Scientist: The target is the small ribosomal subunit protein uS5c from Ochrophyta.

Target sequence: MVQEKNTNRNNNRANTNWVRKVVKVRRITKVVKGGKKLRFGALVIIGNEKGLVGVGVGKADDVVEAVKKAANDGRRNLIMVPLTKTFSIPHVSTGQFGASNVLLKPASAGSGVIAGGSVRTLLEAAGVQNIMAKQLGSNNLLNNARATVCALQALKTLK

Starting minibinder: SEFEGLSLEELIRRFEELADKLQKGPISAEDFDKLIELYVRIGNKSPPAMYYYAPLLAEIMKKYKKQLAEEERRRRHQ

Computed backbone of the complex, before any changes:
């Protein structure tokens, strides 16, 4: 096998740093006339690690298409996070979606992202490096991601 | 999850082992869900790998769909 010299250059040379993180793909089996139909649902988080982040969902007959649809949905729903100089958020915020409730607290430089599940993935994709998040309700991945978006959208710029 | 914290190389090894198993025998829903989780985790660490392994996943998915249809046909003739 011939190893390509350029494989590690793609990450170092890219002008755009959009990340796409697939949080979950679930199998959907429907009983229809004539048998079972297998479909897939995908939950995807899109972000540039510089304040832009979006949550998307998509459904399709195969996994790759479900992910593509979810990614496109996320791009249509981008929000801007007002990152502080230390890559945290300006103040405490809460967000609610369905039975999910997410609390976000600023954290000092070096704290890291103290969060789990889809909340952590979303904050990292937004470029947040120092934050504490607590899930105060349901453990539903999608609703927690959307609750986090709500909390981020409520942030005020405190310059 | 049993795949949490694994390196890309270990995720690929487990994906390929499981895919080989599923190509050769019947596919359980549990094993299929594991294959999908491995595929997703691989893609998150290396987006190019997601496209590289897509044909293999598609092949196994087609086999699983066919298996489900055959199981339904047998059940109806009982």
């Amino acid at each position: 096998m011939v190893q390509e010299k350029n494989t590690n250059r793609n990450n170092n040379r890219a002008n755009t740093n959009w990340v796409r993180k697939v949080v979950k793909v679930r199998r959907i089996t429907k009983v229809v006339k004539g048998g079972k139909k297998l479909r897939f649902g995908a939950l995807v988080i899109i972000g540039n690690e510089k304040g832009l982040v979006g949550v998307g969902v998509g459904k399709a007959d195969d996994v790759v298409e479900a992910v593509k649809k979810a990614a496109n949905d996320g791009r249509r729903n981008l929000i801007m996070v007002p990152l502080t100089k230390t890559f945290s958020i300006p103040h405490v915020s809460t967000g609610q979606f369905g039975a999910s409730n997410v609390l976000l607290k600023p954290a000092s430089a070096g704290s890291g992202v103290i969060a789990g599940g889809s909340v952590r993935t979303l904050l990292e994709a937004a470029g947040v490096q120092n934050i504490m998040a607590k899930q105060l309700g349901s453990n539903n991945l999608l609703n927690n991601a959307r609750a986090t978006v709500c909390a981020l959208q409520a942030l005020k710029t405190l310059k | 999850s049993e795949f949490e914290g694994l390196s890309l190389e270990e995720l690929i090894r487990r994906f390929e082992e499981l895919a080989d198993k599923l190509q050769k025998g019947p596919i359980s829903a549990e094993d299929f869900d594991k294959l999908i989780e491995l595929y997703v985790r691989i893609g998150n660490k290396s987006p190019p790998a997601m496209y590289y392994y897509a044909p293999l996943l598609a092949e196994i998915m087609k086999k699983y769909k066919k298996q489900l249809a055959e199981e339904e046909r047998r059940r109806r003739h009982q």

Colleague: All the structures and outcomes here come from a structure prediction model, and none has been tested by experiment.

Scientist: The first round is N44→W, in the binder's second helix. What happens?

Colleague: It is predicted to weaken binding. A small polar amide gives way to a large aromatic ring, but the model cannot place the binder reliably with either, so there are no dependable contacts to compare. The starting design remains the parent sequence, the best so far and the one each new mutation is made on.

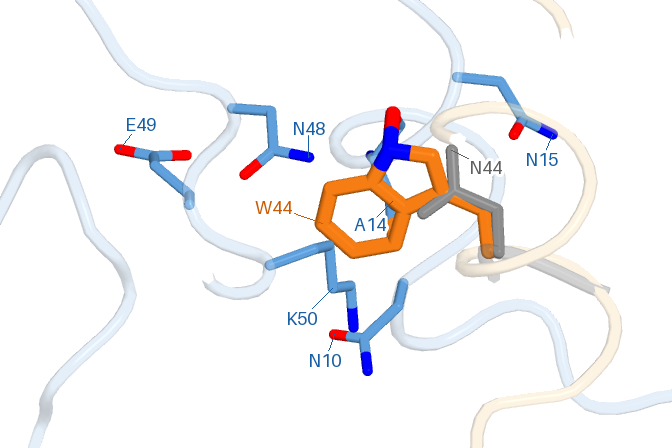
N44→W near the target's N10, A14, N15, N48, E49 and K50, with the old binder laid onto the new pose, the old side chain gray, the new one orange and target residues blue. These views use one predicted model apiece and draw its polar contacts as dashes; the description keeps to bonds found in a majority of the models.

Scientist: What about N44→F?

Colleague: That is computed to be unfavorable too, and it is dropped. Phenylalanine offers a smaller ring, with no hydrogen-bonding group, and the binder's placement stays uncertain.

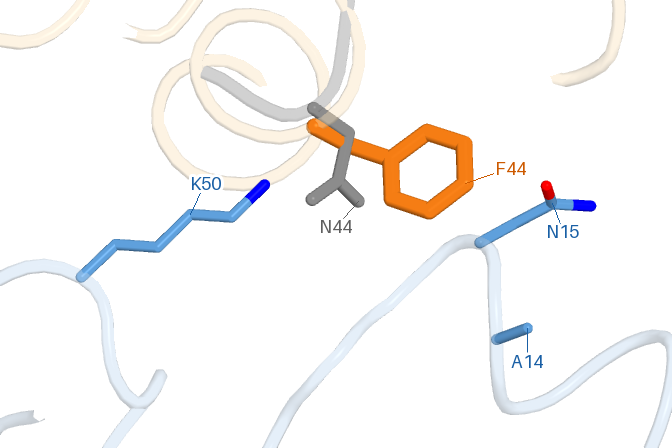
N44→F near the target's A14, N15 and K50, with the old binder laid onto the new pose.

Scientist: And K65→N, in the third helix?

Colleague: The prediction is weaker binding, so K65 stays. The mutation shortens the side chain and removes a positive charge. Neither version settles on the target, so I cannot say which difference matters.

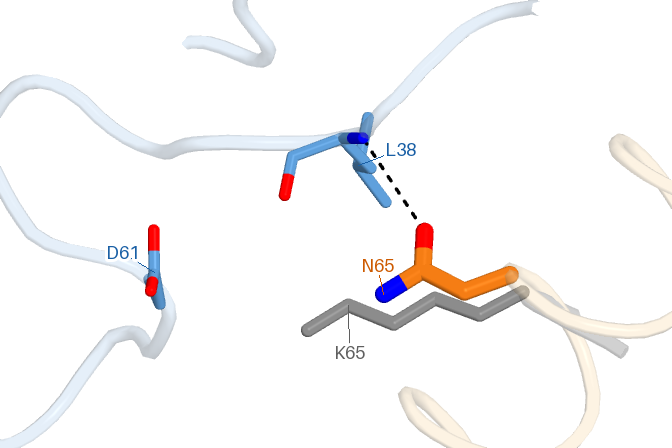
K65→N with the target's L38 and D61.

Scientist: How does N44→E fare?

Colleague: It is computed to be unfavorable and is set aside. Glutamate is polar like asparagine, but it is longer, carries a negative charge and lacks the amide's ability to donate a hydrogen bond. There is still no well-defined complex in which to judge that.

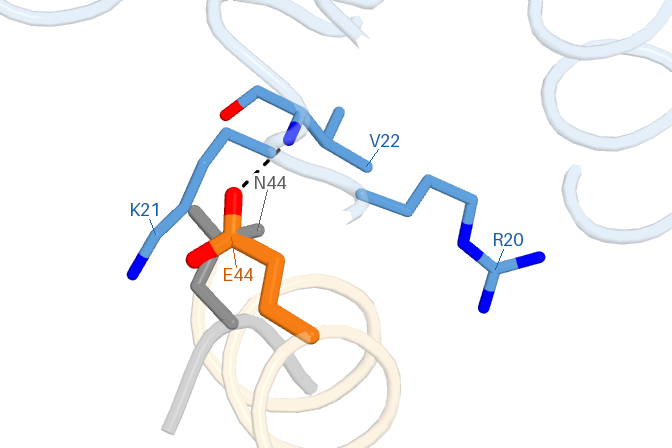
N44→E with the target's R20, K21 and V22.

Scientist: Then the opposite charge, N44→R?

Colleague: This is also predicted to weaken binding, with the docking still unresolved. Both rings and both charges have now done worse than asparagine. All four are larger, so the position may prefer a compact side chain, though that is a tentative inference. N44 stays.

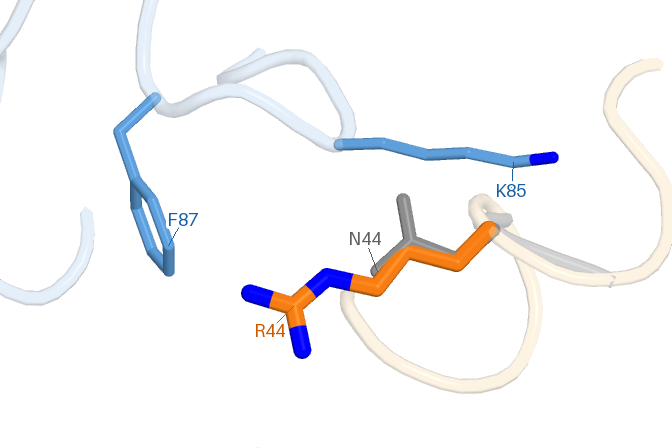
N44→R near the target's K85 and F87, with the old binder laid onto the new pose.

Scientist: What does D33→N do, earlier in the second helix?

Colleague: It comes out as unfavorable in the computation, and D33 is retained. The side chain keeps its shape but loses its negative charge. That charge could be useful against a target so rich in lysine and arginine, but neither design gives a trustworthy contact to show it.

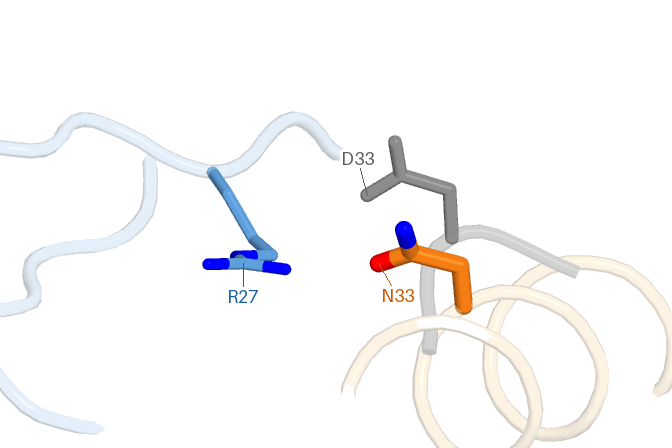
D33→N with the target's R27.

Scientist: And A29→S, in the same helix?

Colleague: Binding is predicted to weaken, so the parent sequence is unchanged. Serine adds a hydroxyl and generally supports a helix less well than alanine. With no clear binding arrangement before or after, contacts offer no explanation.

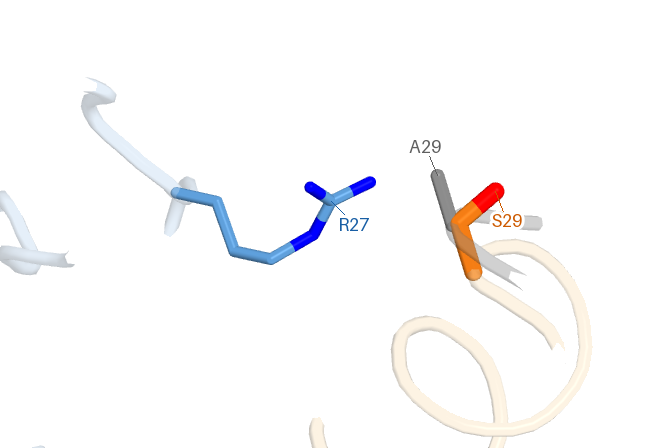
A29→S with the target's R27.

Scientist: What comes of A58→K, in the third helix?

Colleague: It is predicted to strengthen binding. The binder now takes up a definite position, with K58 forming a salt bridge to the target's D62. An alanine methyl has neither the reach nor the charge to pair with that loop aspartate, so the new attraction plausibly helps settle the docking. A58→K goes into the parent sequence.

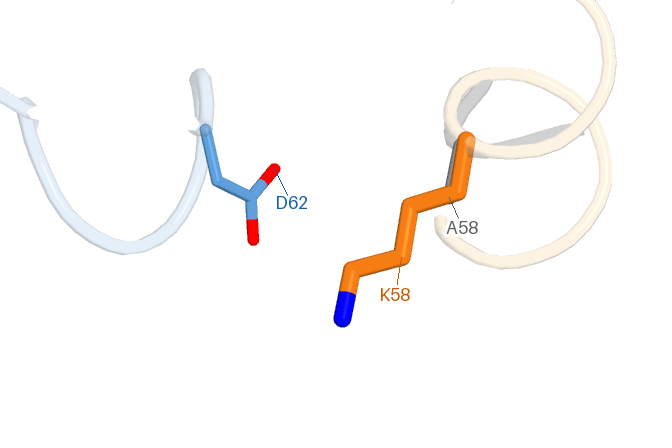
A58→K with the target's D62.

Scientist: Next door, what about L57→F?

Colleague: Predicted binding is essentially unchanged. Leucine rests against V63 in a target helix, and phenylalanine does the same, as either hydrophobic side chain suits a valine. Elsewhere, the binder's D33 gains contact with the target's R27, while the binder's M50 and M61 lose contact with the target's V67 and V63, respectively. Those shifts may cancel out. L57 stays.

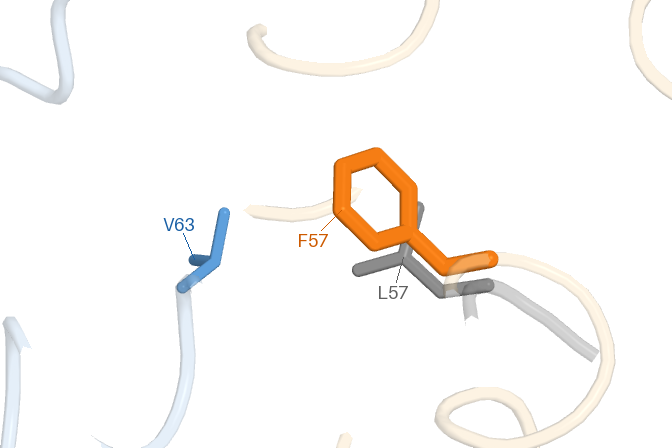
L57→F with the target's V63.

Scientist: How about I36→R, in the second helix?

Colleague: That is computed to be strongly unfavorable. Isoleucine nestles against V25 and F40, two hydrophobic residues on the target's strands. With arginine, the binder no longer has a reliable placement at all. The likely reason is that a charged group is costly to bury against a greasy patch, and the target's nearby R27 may repel it too. The parent sequence keeps I36.

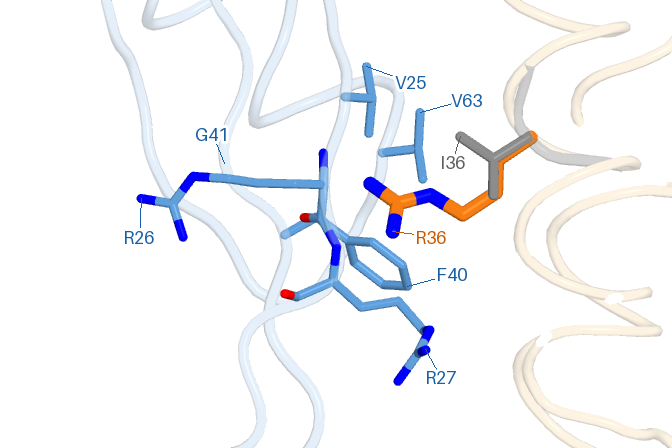
I36→R with the target's V25, R26, R27, F40, G41 and V63, the variant laid onto the earlier design's pose.

Scientist: What happens with M61→Q, in the third helix?

Colleague: It is predicted to strengthen binding by a large margin. Methionine lies against the target's F40, D62 and V63. Glutamine, of similar length, keeps those contacts and adds a hydrogen bond to the backbone of V63. Its amide seems to satisfy a polar backbone group that methionine could only cover. The binder's K58 loses its salt bridge to the target's D62, so the gain does not depend on that pair. Q61 joins K58 in the parent sequence.

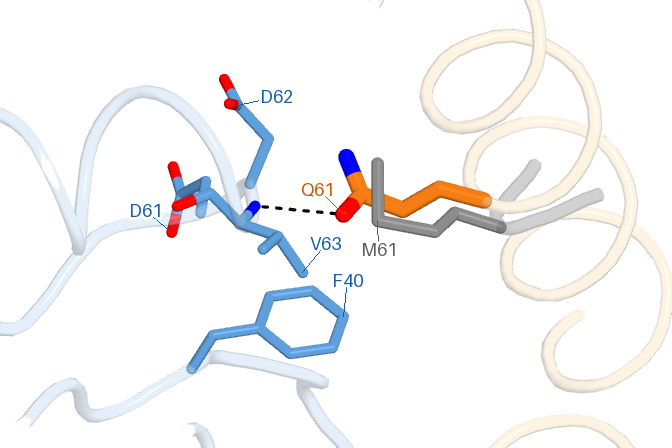
M61→Q with the target's F40, D61, D62 and V63.

Scientist: And Y39→R, in the second helix?

Colleague: Much weaker binding is predicted. Tyrosine leans on the target's V63, whereas arginine finds no lasting partner. The binder's I36 also loses contact with V63, and its M50 with the target's V67. The binder's Q61 picks up a hydrogen bond to the target's D62, but that evidently does not compensate. The ring probably supports the wider hydrophobic packing against this target helix in a way a flexible, charged chain cannot. Y39 is kept.

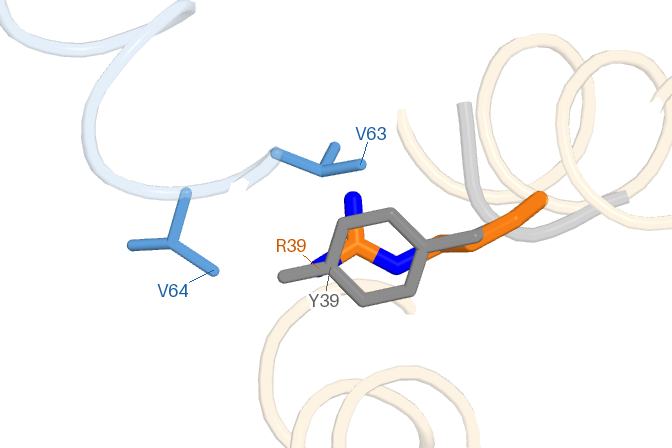
Y39→R with the target's V63 and V64.

Scientist: What is the result for M50→Y, near the start of the third helix?

Colleague: The mutation is computed to be favorable. Methionine touches the target's helical V67, while tyrosine lies against R20 on a target strand. An aromatic ring offers a broad face to arginine's long chain and flat, charged end, which may make this the better pairing. Y50 is carried forward with K58 and Q61.

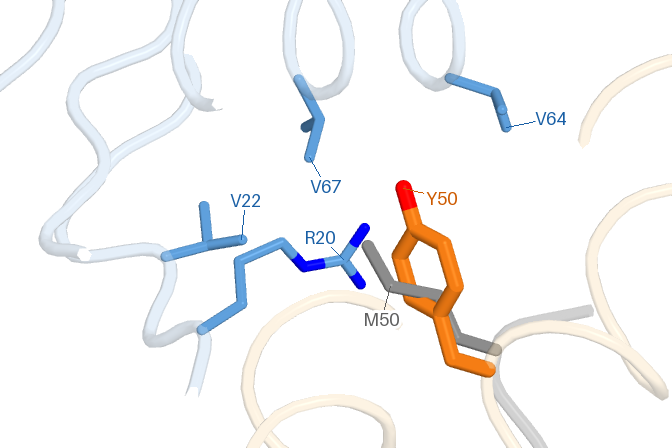
M50→Y with the target's R20, V22, V64 and V67.

Scientist: What does L57→F do on this updated parent sequence?

Colleague: Again it leaves predicted binding about the same. Both side chains contact the target's V63, and this time nothing shifts elsewhere. Across two backgrounds, the position appears to accept either hydrophobic residue and to gain nothing from the extra bulk. Leucine remains.

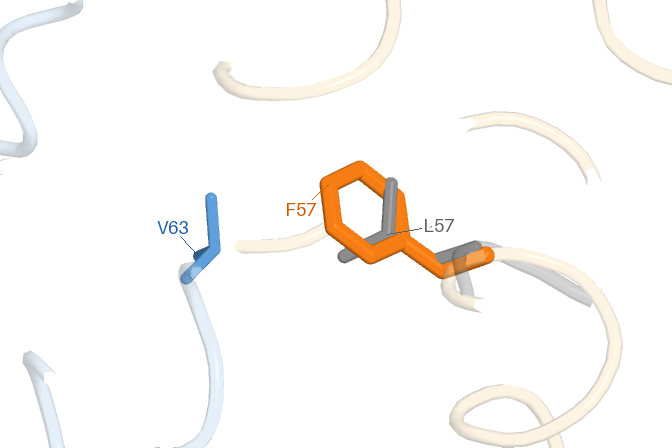
L57→F with the target's V63.

Scientist: And Y64→D, farther along the third helix?

Colleague: It is predicted to weaken binding sharply. Tyrosine covers L38 on a target strand, but aspartate only grazes it, and the binder's neighboring K65 loses its own contact with L38. A short, charged side chain is a poor partner for leucine, and aspartate may also unsettle the helix. Even on a positively charged target, an acid seems no substitute for this packing. Y64 stays.

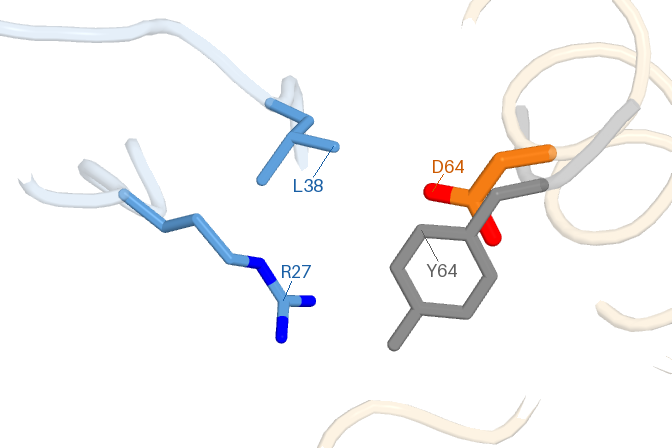
Y64→D with the target's R27 and L38.

Scientist: What about R76→Q, near the binder's C-terminus?

Colleague: The computed effect is neutral. Arginine and glutamine each just brush G34 in a target loop, so the position probably lies too far out for its charge to matter much. The mutation is not adopted.

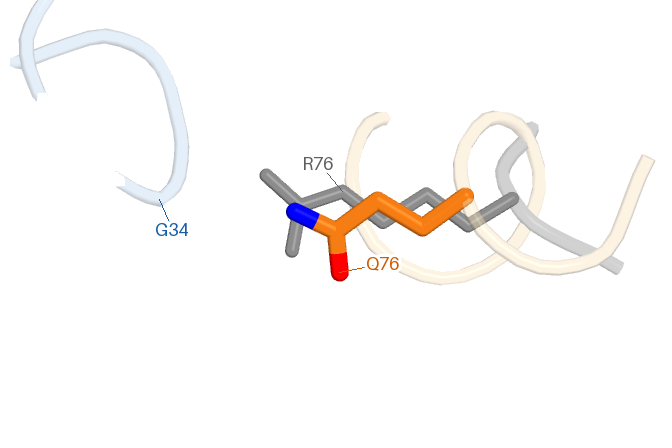
R76→Q with the target's G34.

Scientist: Which design is the best overall?

Colleague: The one carrying M50→Y, A58→K and M61→Q. It is predicted to bind far more strongly than the starting design, and its modelled interface is well defined.

Final sequence: SEFEGLSLEELIRRFEELADKLQKGPISAEDFDKLIELYVRIGNKSPPAYYYYAPLLKEIQKKYKKQLAEEERRRRHQ

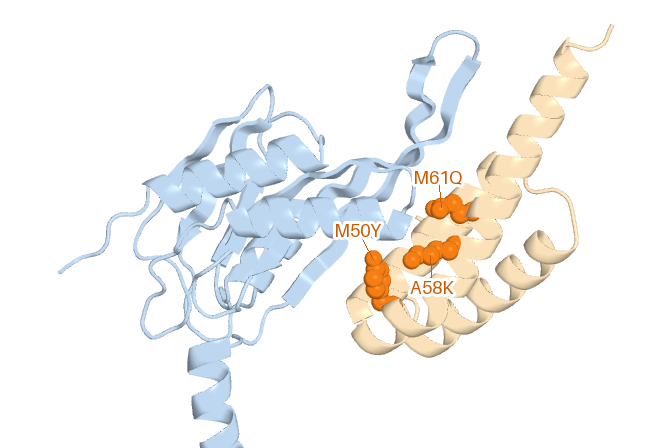
The whole final complex, with the target pale blue, the binder pale orange and the side chains at 50, 58 and 61 as orange spheres.

Scientist: So what does this target want from a binder?

Colleague: The predictions favor a hydrophobic center, supplied by the binder's second and third helices. The binder's I36 meets the target's V25, F40 and V63. Around it, the binder's F32 contacts the target's R27 and F40, and the binder's V40 covers the target's V22 and V25, though neither binder position was varied. The target's helical V63 also takes leucine or phenylalanine at binder position 57. Tyrosine is favored at binder positions 39, 50 and 64, which in the final model face the target's V64, R20 and L38, respectively.

They also favor polar groups with specific partners. The clearest is glutamine at binder position 61, which keeps its packing while hydrogen bonding to the target's V63 backbone. The binder's N44 hydrogen bonds with the target's K21 and the backbone of V22. The binder's D33 forms a salt bridge with the target's R27, and the binder's K65 rests on the target's L38 while bonding to the backbone of D61. Those contacts fit the poorer results for replacing N44, D33 and K65, although those rounds had no settled complex. K58 helps when introduced, but its salt bridge is absent from the final model.

Above all, the predictions argue against swapping the binder's packing residues for charged ones, as with arginine at 36 or 39 and aspartate at 64. More tentatively, they disfavor larger side chains at 44 and removing the charge at 33 or 65.